Side-chain replacements in a minibinder against an HTH asnC-type domain-containing protein

This site posed the problem of covering hydrophobic side chains on neighbouring helices and strands while accommodating the charged groups and polar backbone among them. The target was an HTH asnC-type domain-containing protein, and the binder was a 69-residue minibinder. All structures and binding changes came from computational modelling, and none was measured.

Target sequence: MPNKDLAARVGVAPSTALERVRRLREAGVLQGFHAEVAPSAVGIGLQAMVAVRLARHSRPQVEAIHAHLLSLPEVLCLYHVAGADDFLVHVGVRDSNHLRDFAMSALTSREEVAHIQTHLIFAFSRNPELPVYAQAGED

Starting binder: MKSARELLKEAKEKRAELYGKFTPREKRAFKNLYDAMEFFYGNGMMSEETARSYALILMAKMEEAAARN

The predicted pose of the binder on its target:
């Protein structure tokens, strides 16, 4: 969102809003600006959550596959989790053939991947607003 | 209790039976869901329990779509 549009929404001058945005980014509160695009508008015809279990959990191996997964255009979101699986990979692909090719080339072809479990996504909904919880000691 | 393989067969038959009642968008969506389920279950990348659940849900969604159109 351009700084002028942000300023209009909060009712401040553009130069003041620019300074506030800069401070929020430097503080790590604002981590980026992104458009929300309908998946079908960009040719995503199928989505899945792929649970990935690694054969070994050395720190270098975990870091390497994490970086690899984030480099792939099909990966919409990546979660490093506890439990039976190590990663949950949210993917968006054109169709079932694309999902198959992705799973084979990016996941099961890798020696460090012991197993994958694929969950097809019938529907996806996202809450656009983050909750704001009180700081510790303010409850 | 039916196996995932049996339910997949039923889902395939139901998709064929109801095909003419689907919109073009629904035809593509149900084909993609069925084909992906068949592949990942058949290759051990979808558990028996997961595949059974998804086959049942897919059939219910196809029935809902057919009834609506």

The binder began with helix 2, helix 3 and the loop between them facing the target. Each mutant was made from the best design so far, and every replacement was in the binder.

1. M46I and L58Q changed a loop methionine resting on target L120 and a helix 3 leucine grazing target F122. Once both were introduced, the predicted interaction weakened. I46 touched target T118 instead of L120, Q58 still grazed F122, and binder M45 lost target T108. The branched isoleucine may have shifted the loop, although the two effects were not separated.

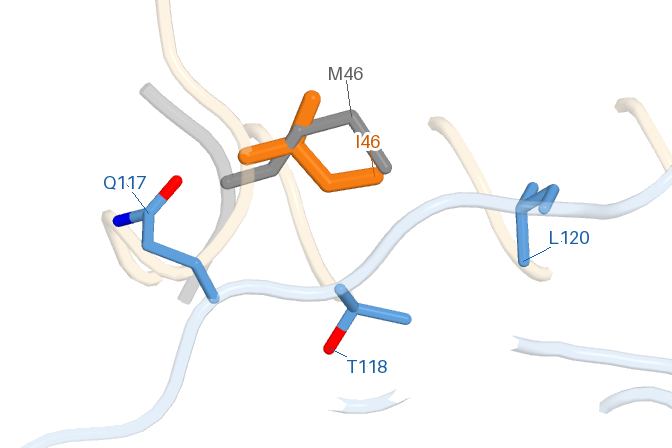
M46I beside target Q117, T118 and L120, with the old side chain gray, the new one orange and target residues blue. Each close-up shows one of several predicted models, with close polar atoms joined by dashes; a bond that most other predictions lack is treated as absent in the text.

2. L33I changed a helix 2 leucine lying against target L120 and F122. It seemed neutral for predicted binding and was not kept. I33 retained only F122, suggesting that this position's contact with L120 was dispensable.

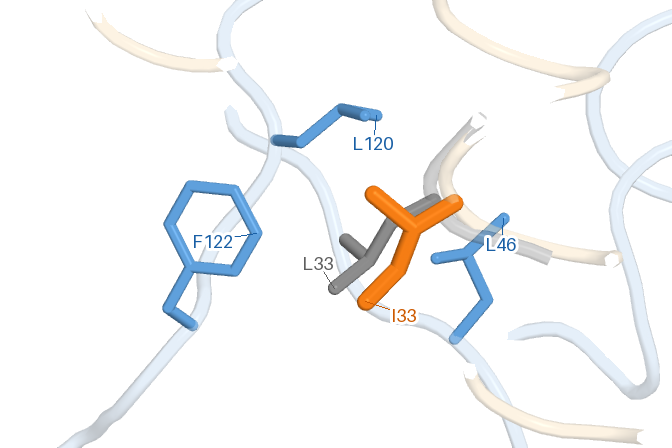
L33I beside target L46, L120 and F122.

3. L33E and F39L changed that same leucine and a helix 2 phenylalanine covering target R100 and M104. The computed change in binding was a decrease. E33 kept only target F122, and L39 left its old partners for target S96. Binder A36 also reached S96, while binder N32 moved its hydrogen bond from the backbone of S96 to that of target G45. A charge beside hydrophobic residues, the missing ring, or both could have been responsible.

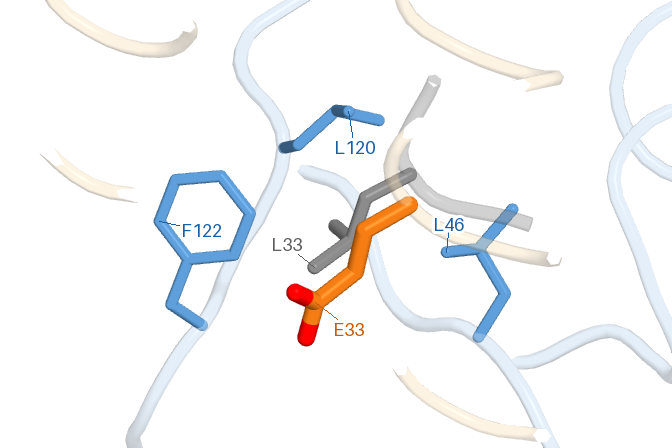
L33E beside target L46, L120 and F122.

4. N32S and L58M changed a helix 2 asparagine, which touched target D95 and hydrogen-bonded to the target S96 backbone, and the leucine near target F122. The pair weakened predicted binding. S32 only brushed D95 and S96, and M58 had no lasting contact. Serine was probably too short to preserve the hydrogen bond, though M58 may have contributed to the loss.

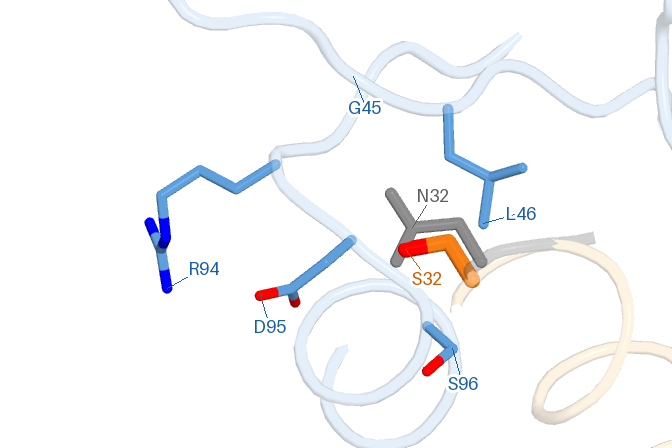
N32S beside target G45, L46, R94, D95 and S96.

5. A29R and F39W changed a helix 2 alanine with no stable target contact and the phenylalanine on target R100 and M104. Given both, the mutant was expected to surpass the starting design in binding, and it became the best design so far. R29 hydrogen-bonded to the target F122 backbone, W39 kept R100 and M104, and binder L33 lost target L120. The gain could have come from the new bond or from a broader ring covering the methionine and the arginine's hydrocarbon stem.

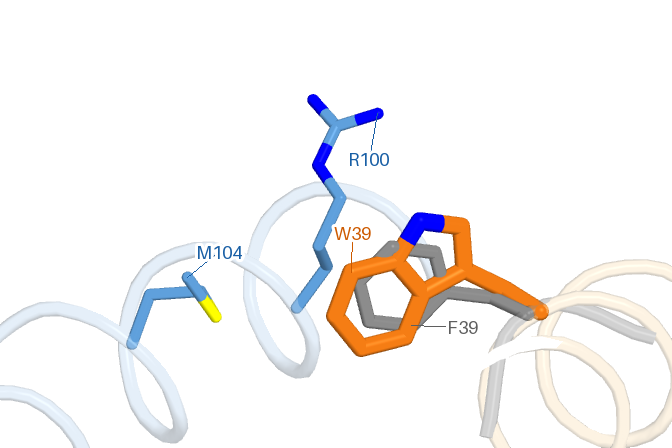
F39W beside target R100 and M104.

6. F40G and L58K changed a helix 2 phenylalanine nestled among target L99, R100, A103 and T118, and the leucine grazing target F122. The prediction amounted to a large setback. The complex could not be modelled reliably, so new contacts were unknown. Glycine probably emptied a hydrophobic pocket and loosened the helix, but the added lysine could not be ruled out as a cause.

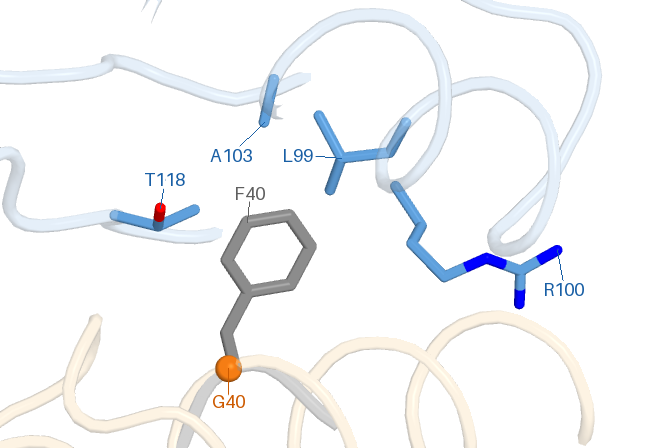
F40G beside target L99, R100, A103 and T118.

7. Y54W changed a helix 3 tyrosine resting on target L120 and F122. With tryptophan in place, the modelled interaction weakened. W54 touched the same two residues, so the contacts did not explain the loss. The larger ring may have crowded this part of the interface.

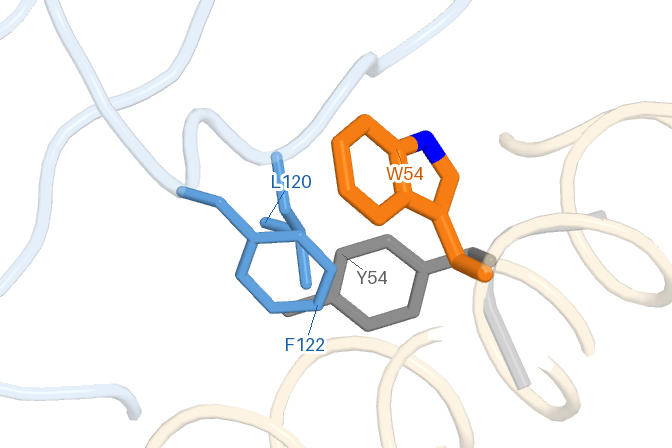
Y54W beside target L120 and F122.

8. M46Q and S47Q changed the loop methionine on target L120 and its neighbour, whose backbone hydrogen-bonded to target Q117. Together they appeared to hurt predicted binding. Q47 kept the backbone bond, whereas Q46 only skimmed target Q117, T118 and L120. Lost hydrophobic packing at binder position 46 was the likelier cause, though this pair could not establish it.

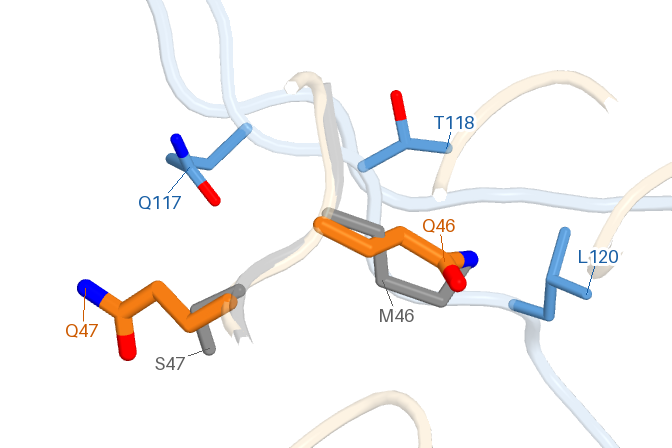
M46Q and S47Q beside target Q117, T118 and L120.

9. M46D put aspartate in place of the methionine on target L120. Computed binding showed a large decrease, and no dependable bound arrangement emerged. A short, charged side chain would be expected to cover leucine poorly and to pay heavily for shedding its water.

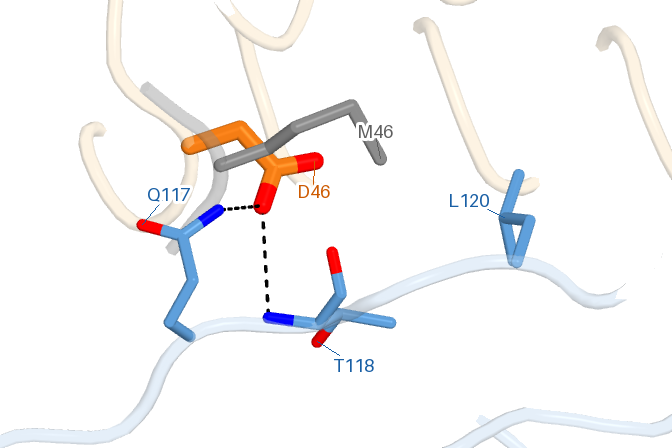
M46D beside target Q117, T118 and L120.

10. N32H changed the asparagine that touched target D95 and bonded to the target S96 backbone. The replacement weakened predicted binding. H32 stayed against D95 but lost the hydrogen bond, while binder A36 gained contact with S96. As with serine, the result suggested that asparagine's reach and geometry suited this backbone better.

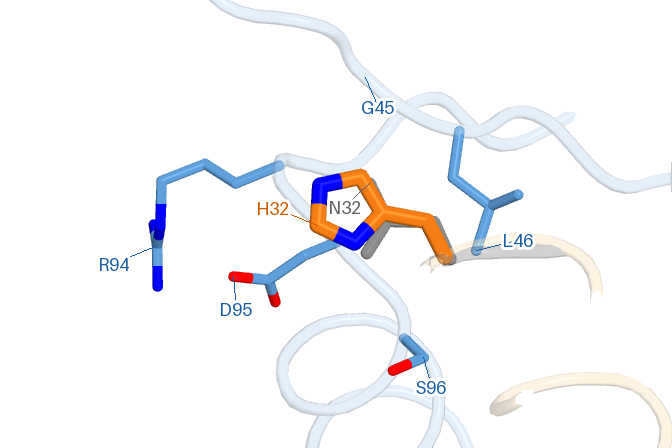
N32H beside target G45, L46, R94, D95 and S96.

11. Y54N put a small amide in place of the tyrosine on target L120 and F122. This mutant was expected to bind better than the best design so far, and it was carried forward. N54 touched only F122, binder L33 regained L120, and binder K61 lost F122. Removing bulk may have let the helices settle more favorably, consistent with the setback from tryptophan.

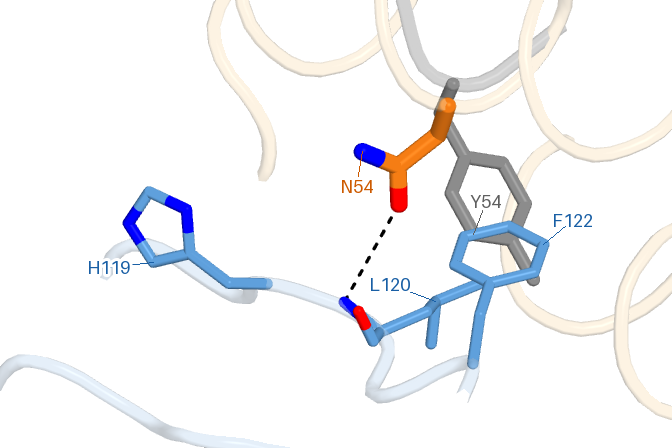
Y54N beside target H119, L120 and F122.

12. L33Y changed the leucine that now touched target L46, L120 and F122. Overall, the change was predicted to be neutral, and leucine stayed. Y33 kept those partners, added target I121, and hydrogen-bonded to the backbones of target Q47 and I121. Binder N32, however, lost its bond to target S96, which may have offset the additions.

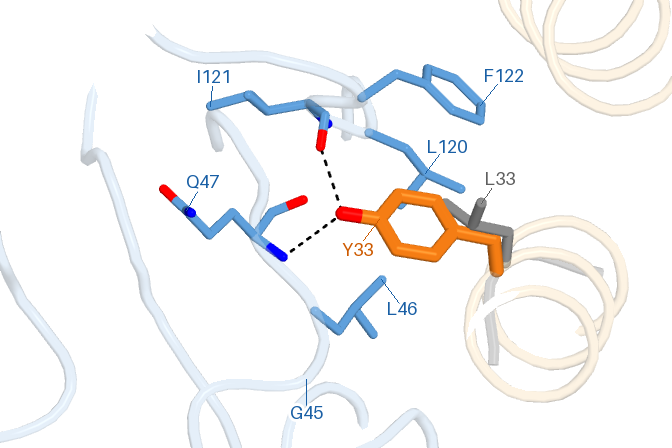
L33Y beside target L46, Q47, L120, I121 and F122.

13. M46Q, this time alone, changed the methionine now lying against target T118 and L120. Once it was introduced, the predicted interaction weakened. Q46 traded that packing for a hydrogen bond to the T118 backbone. Binder M37 gained L120, but binder M45 lost a backbone hydrogen bond to T118 and binder L58 lost target F122. A polar side chain of similar length apparently could not stand in for methionine.

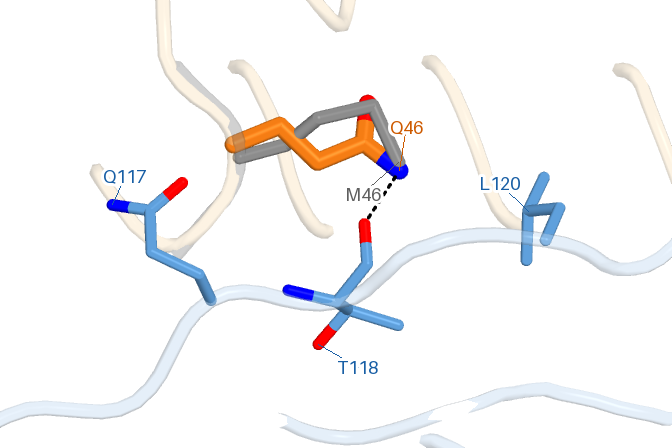
M46Q beside target Q117, T118 and L120.

14. F40Y and G44Y changed the phenylalanine among target L99, R100, A103 and T118, and a loop glycine in slight contact with target H115 and I116. The computed result was a steep drop in binding, with no trustworthy placement of the binder. The pocket may have had no room for a hydroxyl, or the loop may have needed glycine's small size and flexibility. The pair could not distinguish these explanations.

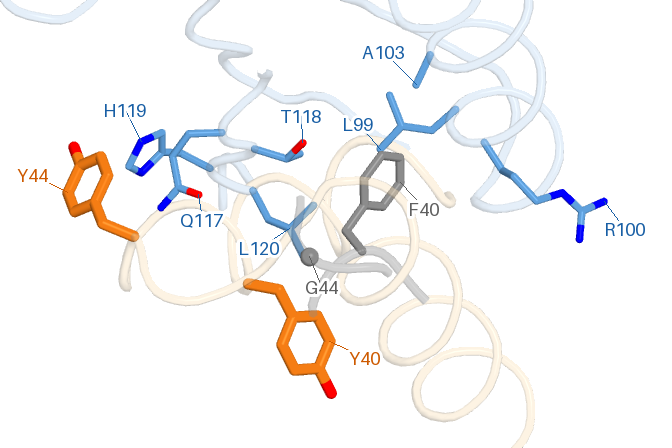
F40Y and G44Y laid onto the earlier design's pose, beside target L99, R100, A103 and Q117 through L120.

15. N54S shortened the asparagine resting on target F122. It strengthened predicted binding and gave a new best design so far. S54 still touched F122, and binder M37 gained contact with target L120. Predictions had improved as this side chain shrank from tryptophan through tyrosine and asparagine to serine, suggesting that a small residue let its neighbours pack better.

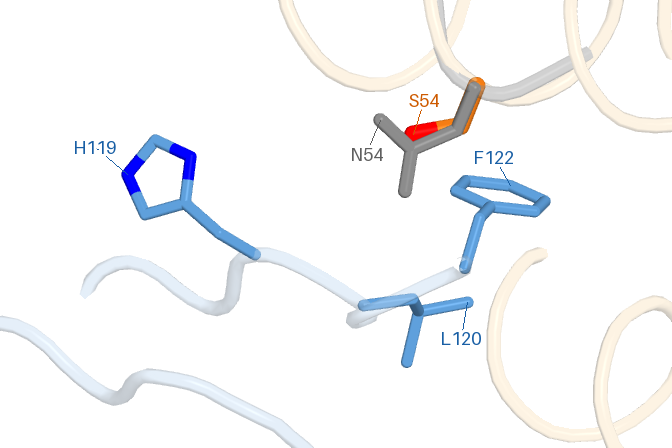
N54S beside target H119, L120 and F122.

16. L33H changed the leucine against target L46, L120 and F122. In the model this amounted to a neutral change, and it was not adopted. H33 kept those contacts and hydrogen-bonded to the target I121 backbone. Binder N32 switched its bond from target S96 to target G45, and binder M37 lost L120. Gains and losses may again have cancelled.

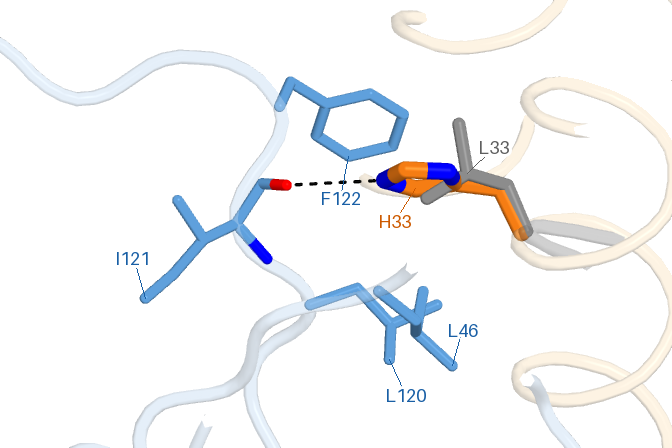
L33H beside target L46, L120, I121 and F122.

17. A60E changed a helix 3 alanine that made no lasting contact with the target. With glutamate introduced, the predicted interaction remained about the same, and alanine stayed. E60 did not engage the target either, so its charge probably remained in solvent.

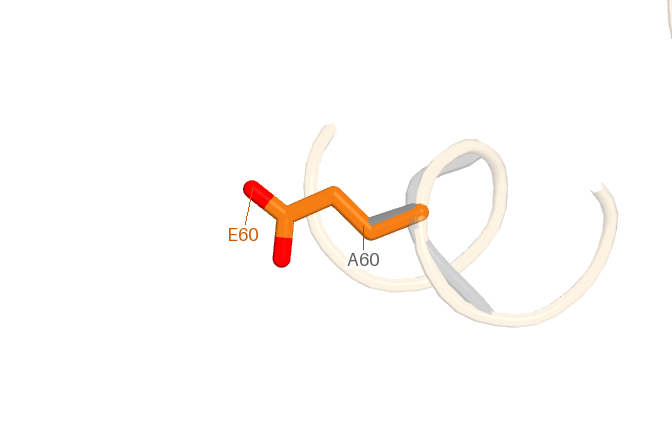
A60E, with no target residue close enough to be drawn.

18. W39D changed the tryptophan covering target R100 and M104. It appeared to hurt modelled binding. D39 formed a salt bridge with R100 but gave up M104. Binder M45 lost target T108, binder M46 lost target T118, and binder N32 shifted from target S96 toward target G45 and L46. The charge pair apparently could not repay the loss of broad aromatic packing.

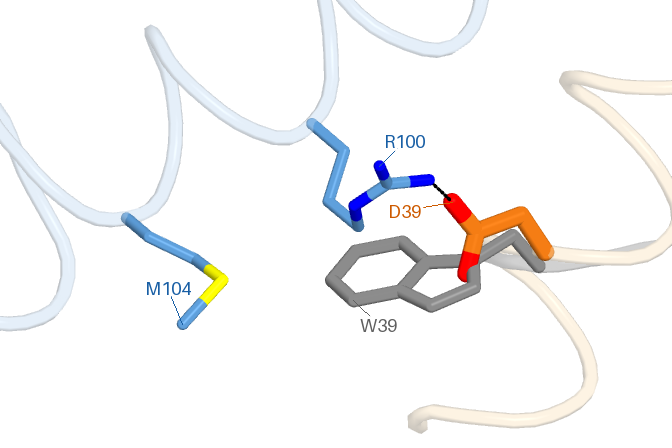
W39D beside target R100 and M104.

19. R29K changed the arginine hydrogen-bonded to the target F122 backbone. Computed binding showed essentially no change, and arginine was retained. K29 had no stable target contact, so the bond seemed to contribute little. This pointed toward F39W as the source of the gain in mutant 5, although that replacement was never tested alone.

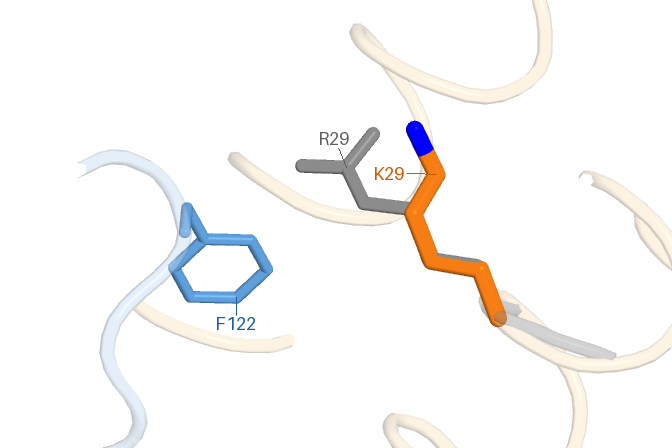
R29K beside target F122.

The best design overall was mutant 15, which carried A29R, F39W and Y54S relative to the start. It was predicted to bind far better than the starting design, and its interface was modelled with confidence.

Final binder: MKSARELLKEAKEKRAELYGKFTPREKRRFKNLYDAMEWFYGNGMMSEETARSSALILMAKMEEAAARN

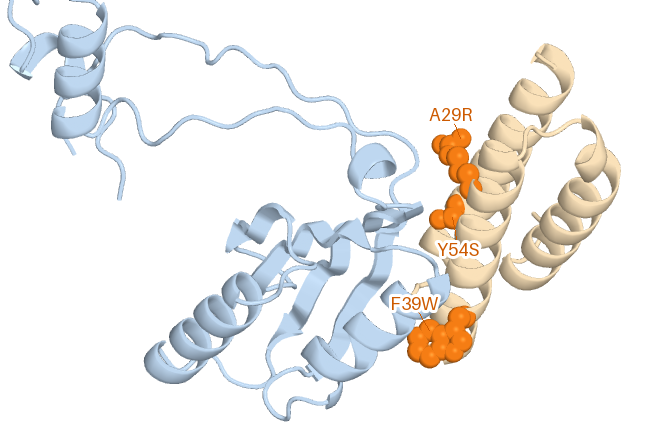
The whole final complex, with the target pale blue, the binder pale orange and the side chains that differ from the start as orange spheres.

The predictions favored an aromatic pair on binder helix 2, with W39 across target R100 and M104, and F40 among target L99, R100, A103 and T118. Mutants lacking a ring at position 39 fared worse, even with a salt bridge. Both mutants that altered F40 fared far worse, though each carried a second replacement. In the binder loop, the predictions favored flexible, hydrophobic M46 against target T118 and L120, and disfavored glutamine and especially aspartate. On either side, the backbones of binder M45 and S47 hydrogen-bonded to target T118 and Q117, and M45 also lay against target T108 and I116.

Elsewhere on the binder, the predictions favored N32 for reaching the target S96 backbone, and a small residue such as serine over a bulky ring at position 54, beside target F122. Binder position 33 tolerated isoleucine, tyrosine and histidine, position 29 accepted lysine, and position 60 accepted glutamate. Extra polar contacts brought no predicted benefit when they came at the cost of hydrophobic packing at positions 39 and 46 or of the bond from binder N32 to target S96.